Side-chain changes in a minibinder for galactose-1-phosphate uridylyltransferase

The surface that the binder covered on galactose-1-phosphate uridylyltransferase consisted of an exposed strand, the face of a neighbouring helix and a proline-containing loop. Every structure and binding effect described here was predicted by computer, not measured in a laboratory.

Target sequence: MALGDIRKVIDIWIEQVLELEKQYRWVQIFENKGEIMGCSNPHPHGQIWASNFLPHEIAQEDECQKQYLKRHRRVLLEDYAEQEIEQAVRVVAQNDSWLVVVPFWALWPFETLLLPRRPVKTLPGLQEKEKSDLAEILKNLLTRYDNLFGISFPYSMGWHAAPAGSDQGHWQLHAHFYPPLLRSATVKKFMVGYEMLAEPQRDLTPELAAERLRNSPDVFAV

Starting binder, 66 residues: LPKDSPEYKRRERQRAILRALREEPRGEPLEPIRVSKVTDDGILLIQREFRNADGEEMVHVLRFQL

Modelled complex:
Amino acid sequence: MALGDIRKVIDIWIEQVLELEKQYRWVQIFENKGEIMGCSNPHPHGQIWASNFLPHEIAQEDECQKQYLKRHRRVLLEDYAEQEIEQAVRVVAQNDSWLVVVPFWALWPFETLLLPRRPVKTLPGLQEKEKSDLAEILKNLLTRYDNLFGISFPYSMGWHAAPAGSDQGHWQLHAHFYPPLLRSATVKKFMVGYEMLAEPQRDLTPELAAERLRNSPDVFAV
Amino acid sequence: LPKDSPEYKRRERQRAILRALREEPRGEPLEPIRVSKVTDDGILLIQREFRNADGEEMVHVLRFQL
């Protein structure tokens, strides 16, 4: 997608959050790309779901962020972003407004986390420059993904933001990217019996995954 | 049909919309499916209000690029 097309999608995300948060506590933006993720439609599209309950994963994130603020008097994902910038080993890309890392808890092989570089609670809270910087880093990340195996790289992605209508002080806006491919265009991650019954296992380290993505071109070859 | 003709492009858009509607959430519809937005640059939003199995009212918005 061209940079201007990505910016238009960002603007639509913000408009829909502003409209839906008037009536709904939770607004879930997500996209699935590629047939392996169940998306067979050849035209780009995304989904937004809104509800007055917090989904299970969001309720867990909300509680974890709240407990961190209570214990440390700091916002969890703000501190995490600072730590990752300092260490640099899991950083994939960054610009003035945004950071992309492979999180140290990553389970999907090339899983990434997109974080603002300042306190931001929701997508409507972004400044004009930050929206432009978001379009740029999304294009950067998605180009690196496509170049990793030389194909249109499949993924699921979604935004997590502070729920409407309640205390937001513990939240930091972020986006998750969950790509399924492991080693080639045709090899995807499988969870084996141990992982399903006991504990998920990594297929490569977050540091190696970040290195692979950093070394993946951020522009297409001719 | 030539792939760059207006008729081919219109037909392809219709097929894409029908495919996207197969991703419709499961639940009791509260009102008919509607187009909630069409932008000058070709973004289409299709909105559905429904009640899930637990009785919670929800909204599903599908974004298309025409």

The binder's third strand lay along the target's strand, with V59, V61 and R63 making backbone hydrogen bonds to target A50, I48 and G46. Binder K37, I43 and L45 met the target helix around I12, and the binder's helix reached the target loop at N41 and H43. Each step mutated the current lead, meaning the best design so far, and was compared with it.

Step 1. E56K and E57D were made together in the third strand, where E56 rested against target F53 and E57 only grazed target Y24 and S51. Placed in the starting design, the pair shifted predicted binding unfavorably and was dropped. K56 still touched target F53 and D57 remained peripheral, while binder A16 lost its backbone hydrogen bond to target N41. The effects of the charge reversal and the shorter acid could not be separated.

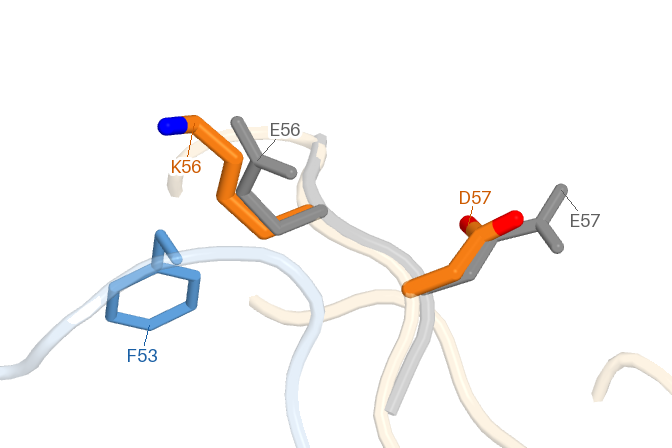
E56K and E57D are shown with target F53, with old side chains in gray, new ones in orange and target residues in blue. Each close-up shows one of several predicted models, with close polar atoms joined by dashes; the text follows the consensus of the predictions, so the two can differ.

Step 2. R26I replaced a loop arginine that had no lasting contact with the target. Carrying it, the modelled complex appeared more stable, and this variant became the current lead. I26 made no lasting contact either, but binder E24 now lay against target Q47, and binder Q65 gained a backbone hydrogen bond to target H43. The benefit was probably indirect, perhaps through the way the loop settled.

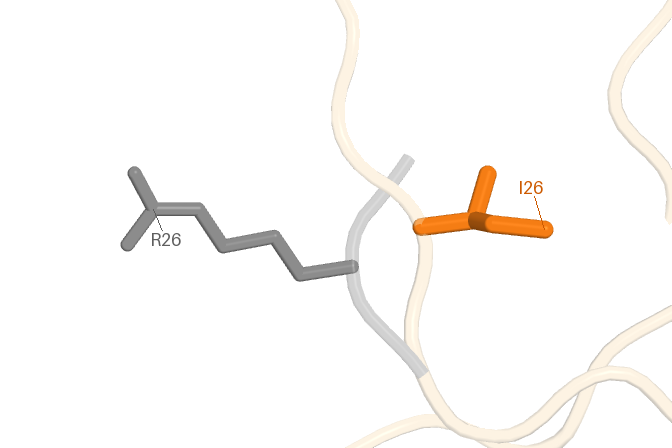
R26I is shown with no target residue near enough to be drawn.

Step 3. F50T and R63E changed two strands at once. F50 had leaned on target W49, while R63 had touched target V9 and G46 and formed a salt bridge with target E31. The variant looked like a far worse binder in the prediction and was set aside. It could not be placed reliably on the target, so its contacts were unknown. An acid facing target E31 or the loss of an aromatic ring could each have contributed.

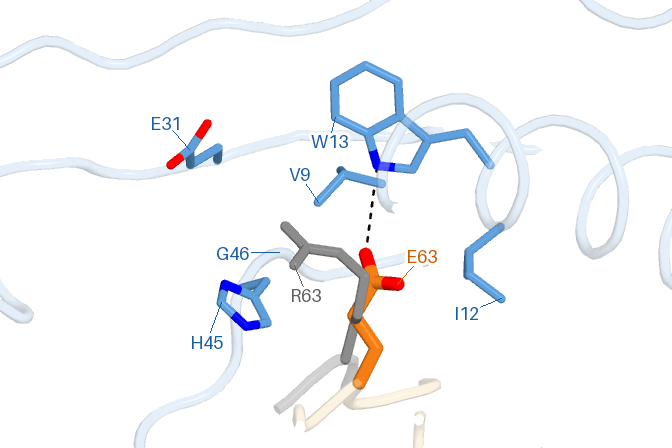
R63E is shown with target V9, I12, W13, E31, H45 and G46.

Step 4. L45K altered a second-strand leucine that sat against I12 and Q16 on the target helix. For this binder, the mutation was predicted to hinder binding severely, and it was not kept. K45 formed a salt bridge with target E19 but gave up the leucine's packing, and binder R63 lost touch with target V9. The new charge pair apparently could not repay the loss of nonpolar contact.

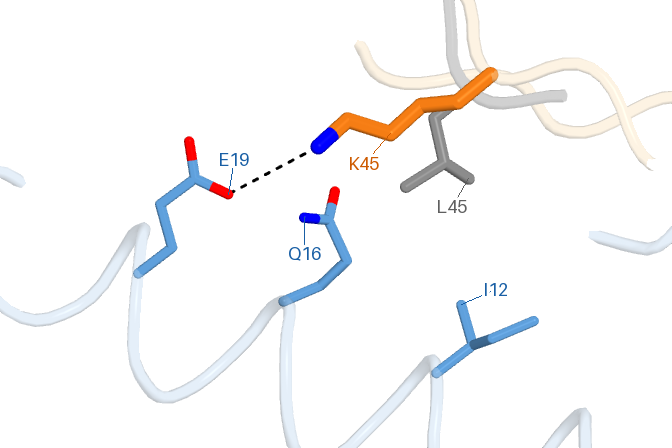
L45K is shown with target I12, Q16 and E19.

Step 5. L45T put a small, branched, polar residue in place of the same leucine over target I12 and Q16. The binder bearing it was expected to engage the target less tightly than the current lead, so leucine stayed. T45 only brushed target Q16 and no longer reached target I12. Together with the lysine result, this suggested that the site needed nonpolar bulk.

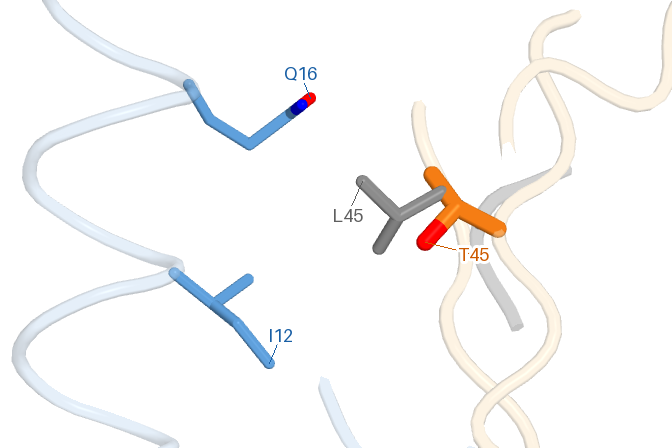
L45T is shown with target I12 and Q16.

Step 6. H60Q and L62E came together in the third strand. H60 had hydrogen-bonded to target Q47 and touched target W49, and L62 had rested on target H45. Computation placed the pair below the current lead, and neither was retained. Q60 preserved both histidine contacts, whereas E62 lay against target Q47, with which binder E24 lost its contacts. The added acid was a plausible cause, although it was not tested alone.

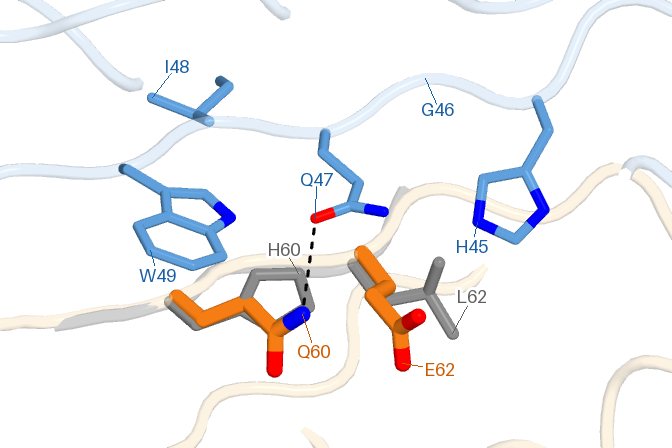
H60Q and L62E are shown with target H45, G46, Q47, I48 and W49.

Step 7. R63I removed the arginine that touched target V9 and G46 and paired with target E31. In the current lead, it shifted predicted binding very unfavorably and was rejected. I63 made backbone hydrogen bonds to target H45 and G46 and packed against target I12 and I48. However, the salt bridge was gone, as was another between binder D41 and target K8. Nonpolar packing seemed a poor substitute for those charge pairs.

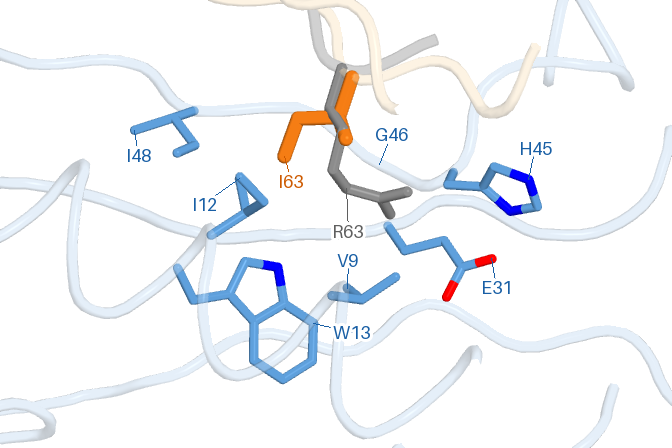
R63I is shown with target V9, I12, W13, E31, H45, G46 and I48.

Step 8. K37A and L62K changed a first-strand lysine that formed a salt bridge with target E15 and the leucine beside target H45. With both mutations, the computed complex appeared far less stable, and the current lead stood. No trustworthy bound arrangement emerged. Removing the charge pair, adding a charge to the pairing strand, or both may have been responsible.

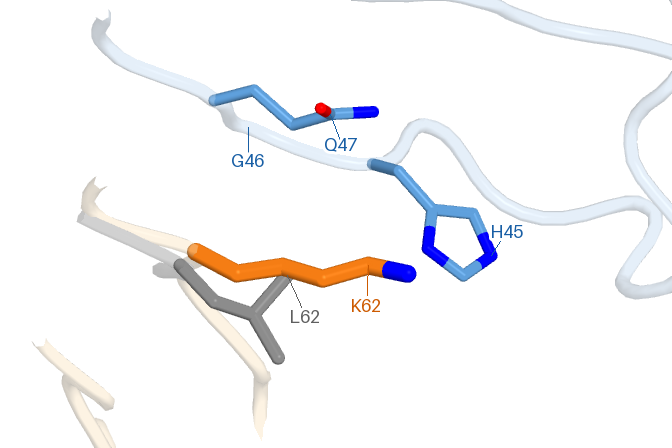
L62K is shown with target H45, G46 and Q47.

Step 9. E24D shortened a loop glutamate that hydrogen-bonded to target Q47 and lay against it and target W49. In the model, the variant looked like a better binder, and it became the current lead, retaining R26I. D24 itself had no persistent target contact. Binder I17 and A20 now met target P42, and binder I26 reached target W49, though some contacts elsewhere were lost. The shorter acid may have let the binder settle into better nonpolar packing.

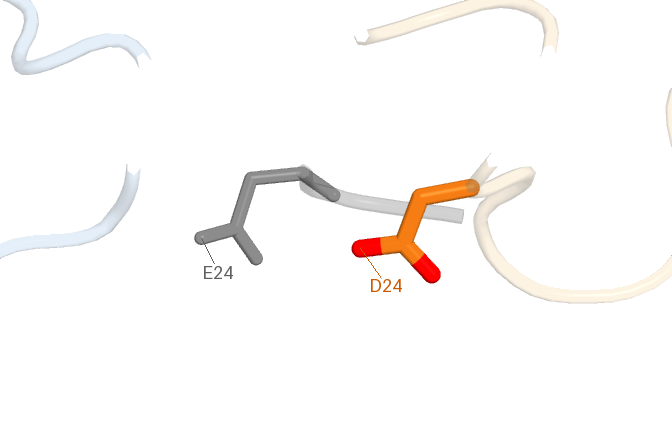
E24D is shown with the old binder laid onto the new pose and no target residue close enough to draw.

Step 10. R63L replaced the arginine, which by now touched target V9, I12, H45 and G46 while still pairing with target E31. The mutation was predicted to hinder binding and was discarded. L63 kept the backbone hydrogen bonds and, like isoleucine, contacted target I12 and I48. The missing salt bridge was again a likely cost.

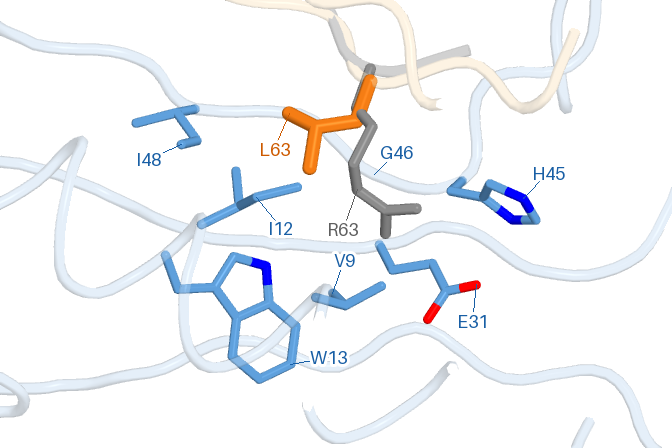
R63L is shown with target V9, I12, W13, E31, H45, G46 and I48.

Step 11. A20T enlarged a residue of the binder's helix that rested on target P42. The binder bearing it was modelled as engaging the target about as tightly as the current lead, which stayed unchanged. T20 touched the same proline, so its extra methyl and hydroxyl groups seemed to fit without finding a new partner.

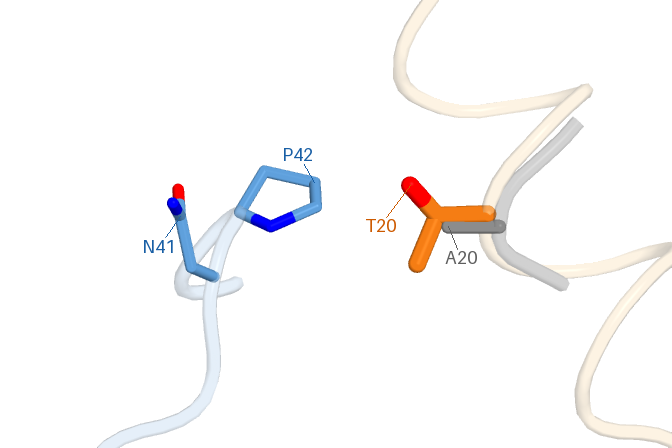
A20T is shown with target N41 and P42.

Step 12. V59A trimmed a third-strand valine that contacted target L20 and Y24 and bonded through its backbone to target A50. The prediction put it roughly level with the current lead, and valine was kept. A59 lost target L20 but held on to target Y24 and the backbone bond. Strand pairing probably mattered more here than side-chain size.

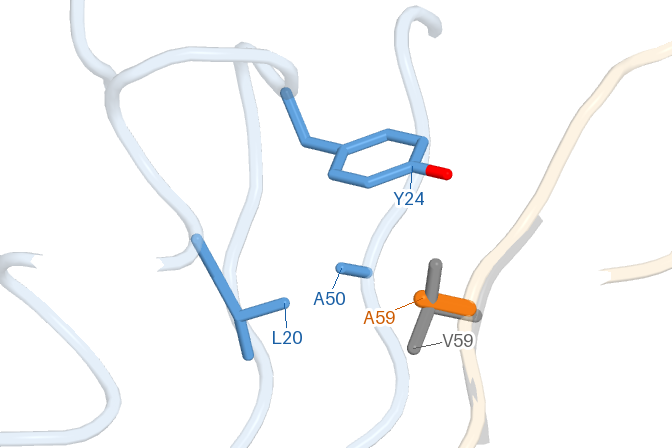
V59A is shown with target L20, Y24 and A50.

Step 13. K37G and F64A removed the lysine paired with target E15 and the ring that lay across target P42, H43 and P44. Together they moved computed binding in an unfavorable direction and were not adopted. G37 had no lasting contact, A64 merely skimmed target P44 and H45, and binder I17 and A20 came away from target P42. Contact with both the target's helix and its loop was reduced, so neither mutation could be blamed alone.

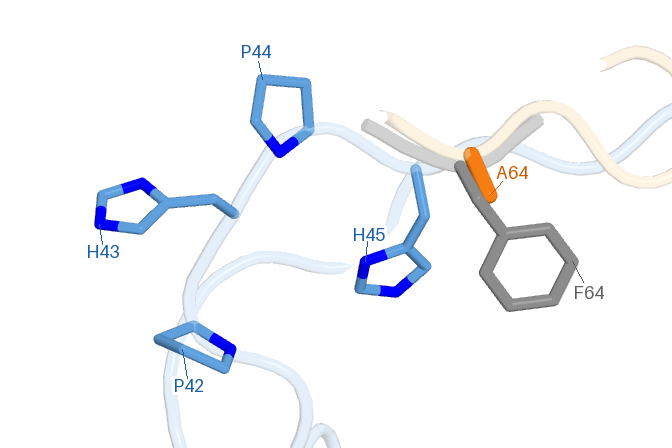
F64A is shown with target P42, H43, P44 and H45.

Step 14. R63W put a large aromatic residue in place of the arginine that paired with target E31 and touched target V9, I12, H45 and G46. Carrying it, the predicted complex appeared less stable than that of the current lead, so arginine remained. W63 kept all those packing partners and the backbone bonds but lacked the salt bridge. This was the clearest sign that the charge itself mattered.

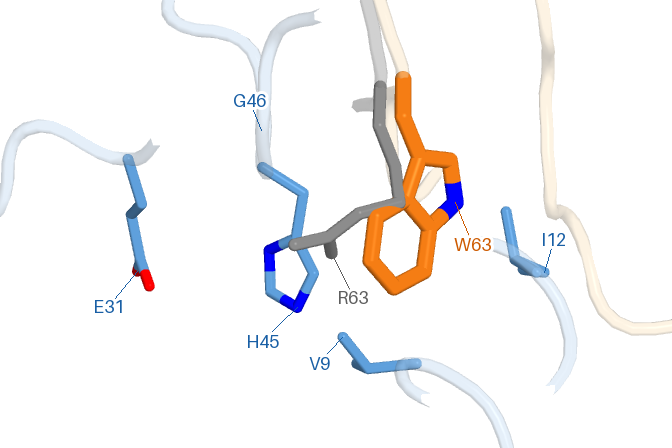
R63W is shown with target V9, I12, E31, H45 and G46.

Step 15. E49K and H60N changed a second-strand glutamate without persistent target contact and the histidine that hydrogen-bonded to target Q47 and W49. The variant looked like a better binder in the prediction and became the current lead. K49 just reached target Q23 and Y24, while N60 kept the bond to target Q47 and the packing against target W49. Binder E57 also gained a hydrogen bond to target Y24. These modest changes did not reveal which mutation helped.

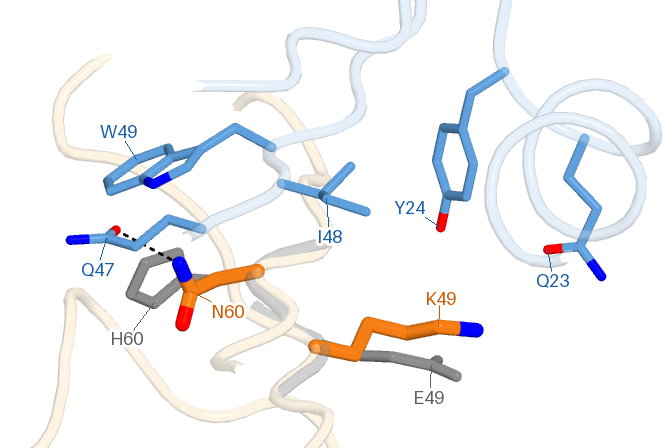
E49K and H60N are shown with target Q23, Y24, Q47, I48 and W49.

The best design overall carried E24D, R26I, E49K and H60N, and its predicted binding was far better than that of the start.

Final binder: LPKDSPEYKRRERQRAILRALREDPIGEPLEPIRVSKVTDDGILLIQRKFRNADGEEMVNVLRFQL

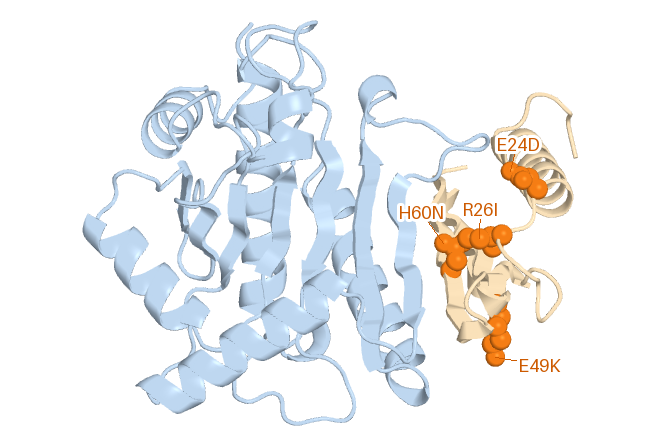
The whole final complex is shown with the target in pale blue, the binder in pale orange and side chains that differ from the start as orange spheres.

The predictions favored a binder that paired its backbone with the target strand through positions 59, 61 and 63. The clearest side-chain preferences were arginine at 63, reaching target E31, and leucine at 45, covering target I12 and Q16. Evidence for binder K37, F50, L62 and F64 was weaker because they changed only in double mutants, but it was consistent with a positive charge facing target E15 and sizeable nonpolar groups against target W49 and the P42 to P44 loop.

The predictions also favored aspartate at 24 and isoleucine at 26 in the binder's loop, and lysine at 49 together with asparagine at 60. Threonine at 20 and alanine at 59 were tolerated. The changes to avoid were a charged or small polar residue at 45 and a nonpolar residue at 63, even one that preserved the packing.